Scientist: The target is an anti-sigma factor antagonist from Mycolicibacterium: MVVLTATGVIDSTTAPALYGAAAVAVKKDPEGFVFDFTTVELLTSAGIQVLITTMRMLGPDVGFAVAADGPATSRQLETTGVTEHIGLHPTLERALDAVTGRSAQS

The starting nanobody is: QVQLVESGGALVQPGGSLRLSCAASGFTIRNSLVRWYRQAPGKEREWVAGMNLVRDRTSYEDSVKGRFTISRDDARNTVYLQMNSLKPEDTAVYYCNVEGVYLYWGQGTQVTVSS

This is the structural model for those sequences.
């Protein structure tokens, strides 16, 4: 299980570092992966691309979710339609439950 | 300046081989998703092959499986498509696509297979 926490602004200047950290984590072959954006102040298109590419790097067999609950984060993900492909949850706990959901659900 | 350049397209006879290159400049392909697409005259662009450089995984469209192979050279910042046992239906413009923080396309290289 990987939880990758970001804070502040995710834009074209900060997204490369987030992507580098994500790639390192993906190489460890995690059983699940969560981006914790609950303390992110602004998520731009560069940050959304990092989410999409990371999901594609992991592949369909690895659980993947995002924790976000702000107008500049979760609402941006909803308006772009990304949530049709990426699980969005208001808290880290709920995102972790969704990724590890085998503990109680089928 | 960011650029992807395909090369290696040529006219070859059926049964021949070609090696296409996709060279990147202005960014590194390490930790990227790389894909080859092709577009034949009058047809839509279609996916041919892909390589996940992070997980070291490859995938191929059924009609090229066993004939085409993707490889990488990180030192040259380049991905290759080795094409063997070429057929007339492989005739197309071949494009590389690199996805990382950003998504980049090359301009294409022409492959023509005819007797």
């Amino acid at each position: 299980m990987v939880v990758l926490t970001a804070t502040g602004v995710i834009d074209s200047t900060t997204a490369p570092a987030l992507y580098g950290a994500a790639a390192v984590a993906v190489k460890k072959d995690p059983e699940g992966f969560v981006f914790d954006f609950t303390t992110v102040e602004l998520l731009t298109s560069a940050g959304i691309q990092v989410l999409i590419t990371t999901m594609r790097m992991l592949g369909p067999d690895v659980g993947f979710a995002v924790a976000a609950d702000g107008p500049a984060t979760s609402r941006q993900l909803e308006t772009t339609g990304v949530t049709e492909h990426i699980g969005l949850h208001p808290t880290l706990e709920r995102a972790l439950d969704a990724v590890t959901g085998r503990s109680a659900q089928s | 300046q960011v650029q992807l350049v395909e090369s290696g397209g040529a006219l070859v006879q059926p049964g021949g081989s070609l090696r296409l290159s996709c060279a990147a400049s202005g960014f590194t392909i390490r930790n990227s998703l790389v894909r080859w697409y092709r577009q034949a005259p009058g047809k839509e662009r279609e996916w041919v092959a892909g390589m996940n450089l992070v997980r070291d995984r490859t995938s191929y469209e059924d009609s090229v499986k066993g004939r085409f192979t993707i490889s990488r050279d990180d030192a040259r910042n380049t991905v290759y498509l080795q094409m063997n046992s070429l057929k007339p239906e492989d005739t197309a413009v071949y494009y590389c696509n690199v996805e990382g923080v950003y998504l980049y396309w090359g301009q294409g290289t022409q492959v023509t297979v005819s007797s």

Numbering sequentially along each chain, how does it sit?

Colleague: It lies against a mostly helical surface. In CDR1, N31 meets target Y19, A23 and K27, and L33 rests against R56 and M57. In CDR2, V54 touches target V26, K27 and M57, while R55 pairs with D29. In CDR3, E99 engages target Q49, T53 and R56, and V101 covers P16 and Y19. All structures and binding outcomes here are computer predictions, not measurements.

Scientist: What do N31S and, in CDR3, Y102F do?

Colleague: The variant underperforms in silico and cannot be placed reliably. Serine may be too short for N31's hydrogen bond to target K27, while Y102 only grazed target S12, but either substitution could be responsible.

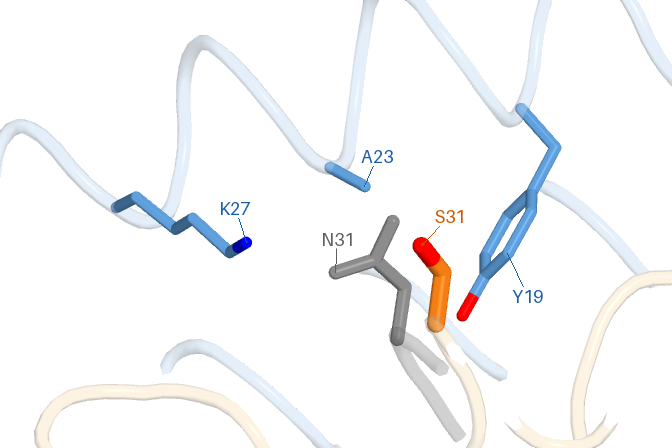
N31S beside target Y19, A23 and K27, with the old side chain gray, the new one orange and target residues blue. These views use one predicted model apiece and draw its polar contacts as dashes; the description keeps to bonds found in a majority of the models.

Scientist: And V54S alone?

Colleague: Binding is far less likely, by the model, and the pose becomes uncertain. Valine nestles against target V26, M57 and K27, so a small polar serine probably gives up important hydrophobic contact.

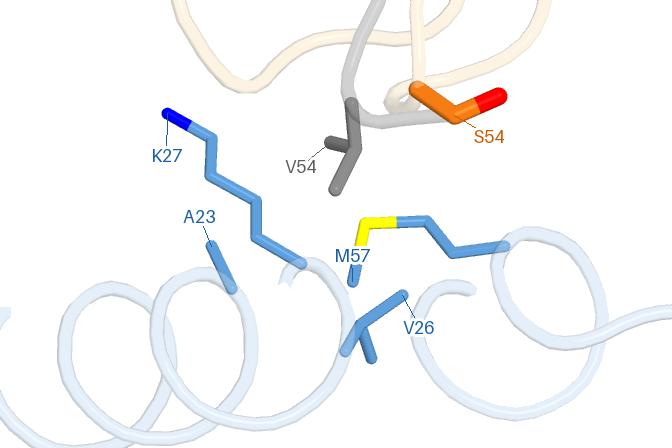
V54S laid onto the template's pose, near target V26, K27 and M57.

Scientist: How about N31P with V101I and L103N in CDR3?

Colleague: This variant outperforms the start in silico and becomes the template, the design that further substitutions build on. Proline loses the bond to target K27, but keeps the backbone hydrogen bond to Y19 and adds packing against it. The larger isoleucine reaches target A15 as well as P16 and Y19. N103 makes no lasting contact. Extra nonpolar contact plausibly helps, though the credit cannot be divided.

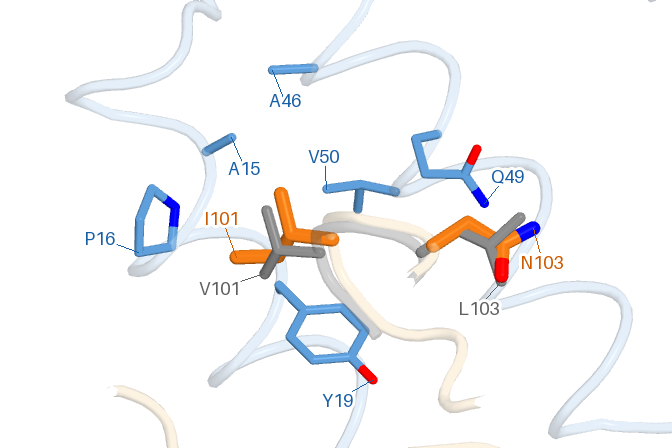
V101I and L103N, with target A15, P16 and Y19.

Scientist: What happens with R30E in CDR1?

Colleague: It is expected to be a stronger binder, and is carried forward. In the template, R30 sits near target K27, positive against positive. Glutamate replaces that likely repulsion with a salt bridge.

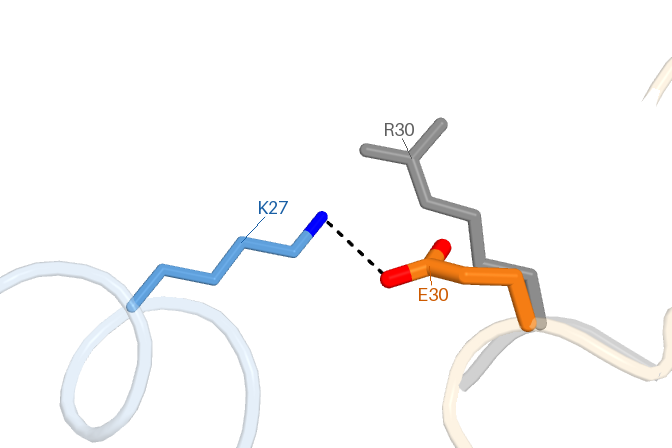
R30E beside target K27.

Scientist: Suppose we combine E30Y, L33W and V54Q.

Colleague: That underperforms badly in silico, with no dependable pose. Tyrosine cannot form the salt bridge to target K27, tryptophan may crowd R56 and M57, and glutamine brings a polar group to the patch around V26. Their effects cannot be separated.

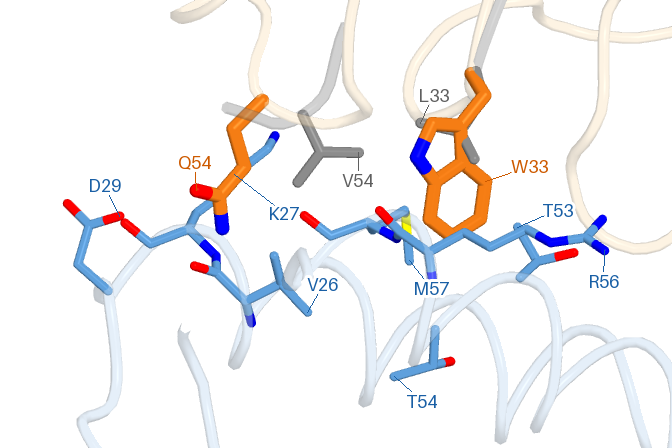
V54Q and L33W laid onto the template's pose, near target V26, K27, R56 and M57.

Scientist: And R55L with G100T in CDR3?

Colleague: The model makes this variant more likely to bind, so it is the new template. Leucine gives up arginine's salt bridge to target D29 and hydrogen bond to the L58 backbone, and lies against V26 and D29. The binder's R57 now takes over the salt bridge. Threonine keeps glycine's backbone hydrogen bond to target T53 and adds contact with Y19. Either substitution, or both, may supply the gain.

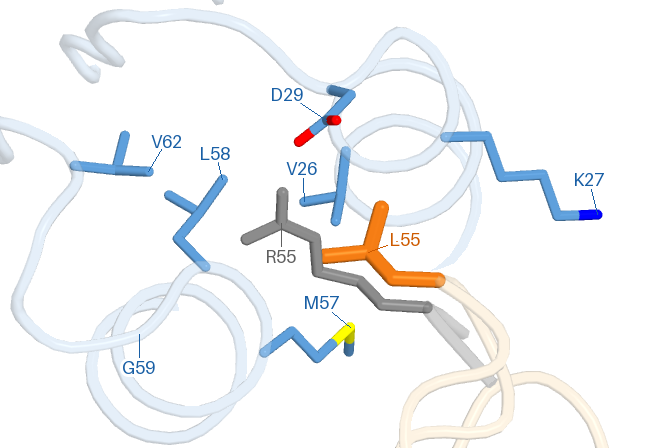
R55L near target V26, D29 and L58.

Scientist: What about R35Y, in CDR1?

Colleague: A weaker binder is expected. R35 lies close to the like charge of target R56, and tyrosine makes no stable contact with the target. Removing a repulsion would ordinarily help, so the contacts do not explain this.

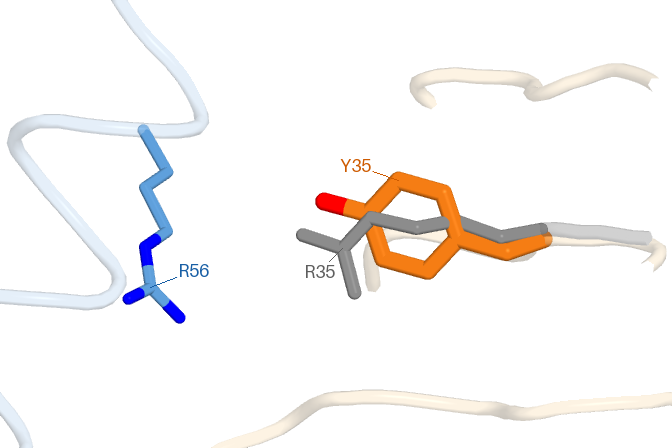
R35Y near target R56.

Scientist: How do P31V, L33F and E99S fare together?

Colleague: They fall far below the template in silico, and the placement is unreliable. Valine replaces the proline against target Y19 and A23, phenylalanine adds bulk by M57, and serine cannot make E99's salt bridge to R56. Any of these could contribute.

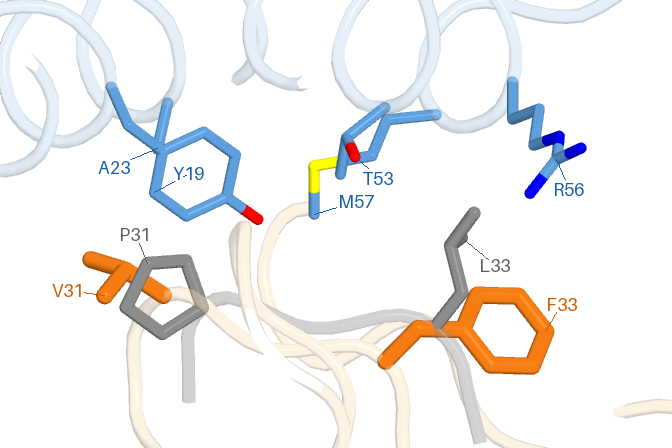
P31V and L33F near target Y19, A23, R56 and M57.

Scientist: And E99S paired with L55I?

Colleague: That variant is much less likely to bind, by the model. Serine merely brushes target Y19 and T53, losing glutamate's hydrogen bonds to Q49 and T53 and its salt bridge to R56. Isoleucine only skims target V26 and M57, and the binder's R57 parts from D29. Both loops lose contacts, so neither substitution takes sole blame.

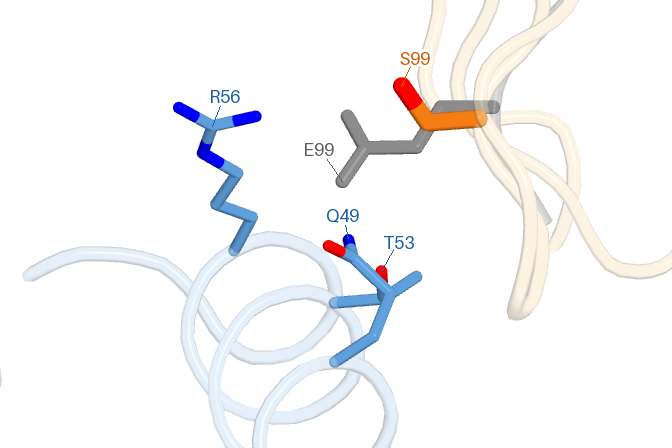
E99S near target Q49, T53 and R56.

Scientist: What does L55F do by itself?

Colleague: It is expected to be a much weaker binder. Phenylalanine touches target V26 and D29 just as leucine does, so the contacts offer no explanation. Perhaps the rigid ring fits less well.

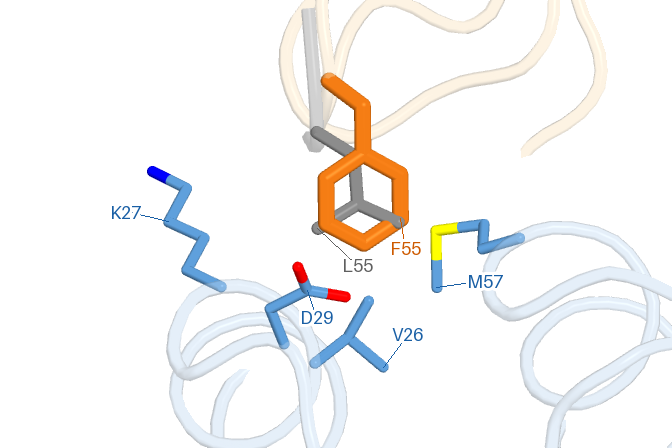
L55F beside target V26 and D29.

Scientist: What if L55R restores the arginine, alongside E30S and T100D?

Colleague: In silico, that underperforms by a wide margin. Arginine regains its bonds to target D29 and L58, but serine loses the salt bridge to K27. Aspartate keeps threonine's contacts with target Y19 and T53, though partly burying a charge there may be costly. No single cause is isolated.

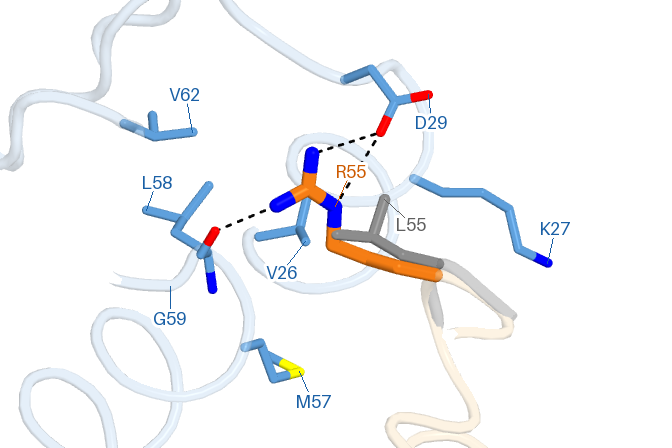
L55R near target V26, D29 and L58.

Scientist: How about R57P in CDR2, with T100A and I101T?

Colleague: Predicted binding is far weaker, and no trustworthy pose emerges. Proline cannot pair with target D29 and may distort the loop. Alanine offers target Y19 less surface, and threonine shrinks the isoleucine that in this template spans A15, P16, Y19, Q49 and V50.

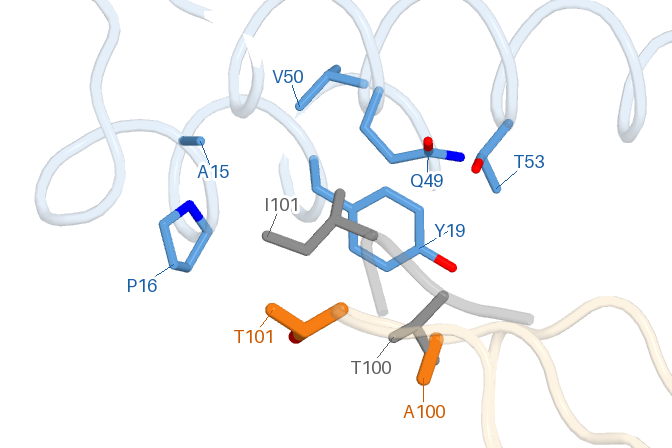
I101T and T100A laid onto the template's pose, near target P16, Y19, V50 and T53.

Scientist: And I101T with L55V and R57S?

Colleague: The model rates binding as far less likely. Threonine retains only target Y19 from that broad patch, valine hardly reaches V26, and serine loses the salt bridge to D29. All three side chains are smaller, and the losses probably add up.

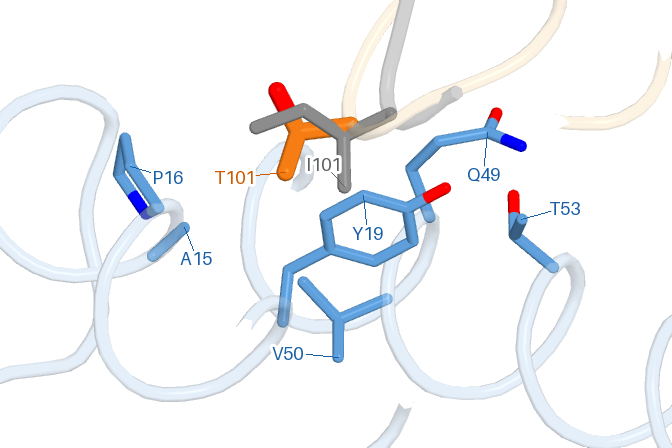
I101T near target A15, P16, Y19, Q49 and V50.

Scientist: What about S32Q, in CDR1?

Colleague: It underperforms sharply in silico, leaving the pose in doubt. Serine only grazes target Y19, so lost contact explains little. Glutamine may lack room or disturb the loop.

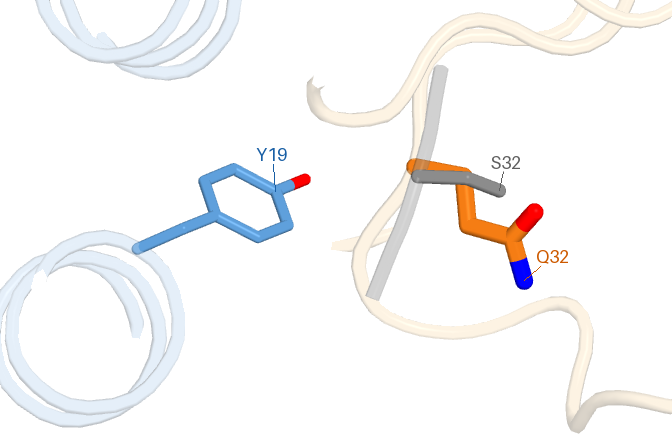
S32Q near target Y19.

Scientist: And L33V with V54D?

Colleague: Expect a far weaker binder, again without a reliable placement. Valine has less reach toward target R56 and M57, while aspartate puts a charge against V26 and M57. That fits the apparent need for a hydrophobe at 54, although L33V may contribute.

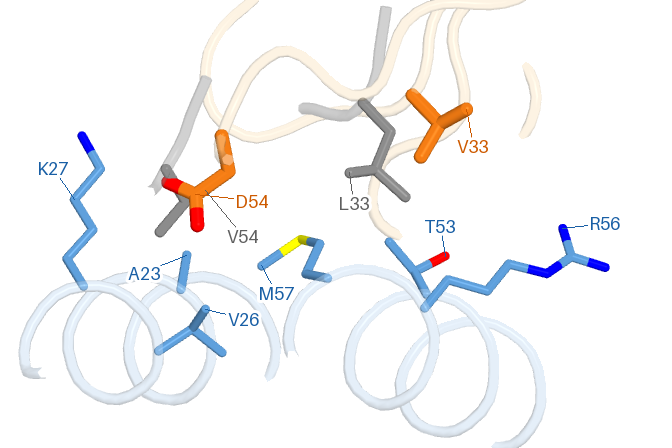
V54D and L33V near target V26, K27, R56 and M57.

Scientist: What comes of L33F, L55D and T100I?

Colleague: By the model, this variant is much less likely to bind, and its position is uncertain. Aspartate would face the like charge of target D29, while the larger phenylalanine and isoleucine could crowd M57 and Y19, respectively. These remain untested individually.

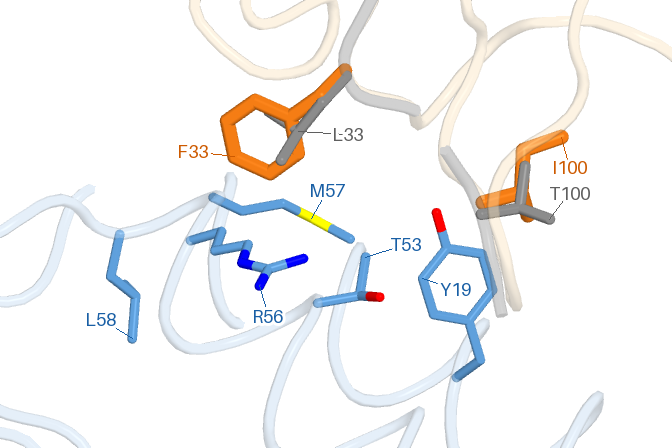
T100I and L33F laid onto the template's pose, near target Y19, T53, R56 and M57.

Scientist: And E30Y with L33I?

Colleague: It performs about level with the template in silico, so the template stays. Isoleucine preserves leucine's contacts with target R56 and M57, while tyrosine only brushes K27. Unless isoleucine compensates, the salt bridge seems dispensable, and R30E may have helped mainly by removing repulsion.

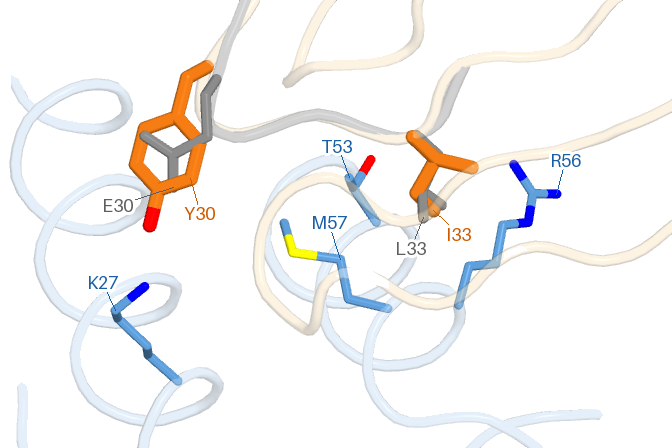
L33I and E30Y near target K27, R56 and M57.

Scientist: Which design comes out best overall?

Colleague: The template carrying R30E, N31P, R55L, G100T, V101I and L103N. It is expected to be a far stronger binder than the start, with a confidently predicted interface: QVQLVESGGALVQPGGSLRLSCAASGFTIEPSLVRWYRQAPGKEREWVAGMNLVLDRTSYEDSVKGRFTISRDDARNTVYLQMNSLKPEDTAVYYCNVETIYNYWGQGTQVTVSS

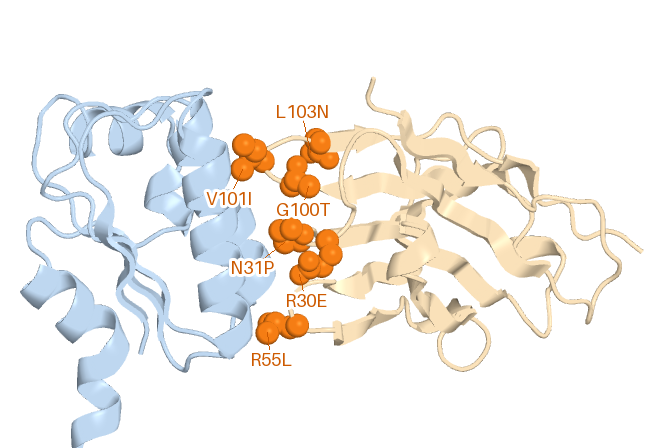
The final complex, with the target pale blue, the binder pale orange and side chains that differ from the start as orange spheres.

Scientist: So what does this target want from a binder?

Colleague: The predictions favor compact, mostly nonpolar contacts in two areas. Around target Y19, the binder uses P31, T100 and I101, with backbone hydrogen bonds from 31 and 100. Around target V26 and M57, it uses V54, L55 and leucine or isoleucine at 33, while N52 hydrogen-bonds to the M57 backbone.

They also favor complementary charges: binder E99 against target R56, binder R57 against target D29, and glutamate or perhaps a neutral residue at 30, facing target K27. The evidence for 57 and 99 comes only from combined substitutions.

Single substitutions argue against arginine at 30, glutamine at 32, serine at 54 and phenylalanine at 55, and for keeping R35 despite its like-charged neighbor. Less certainly, the predictions disfavor aromatics at 33, other polar residues at 54 and a smaller, more polar side chain at 101.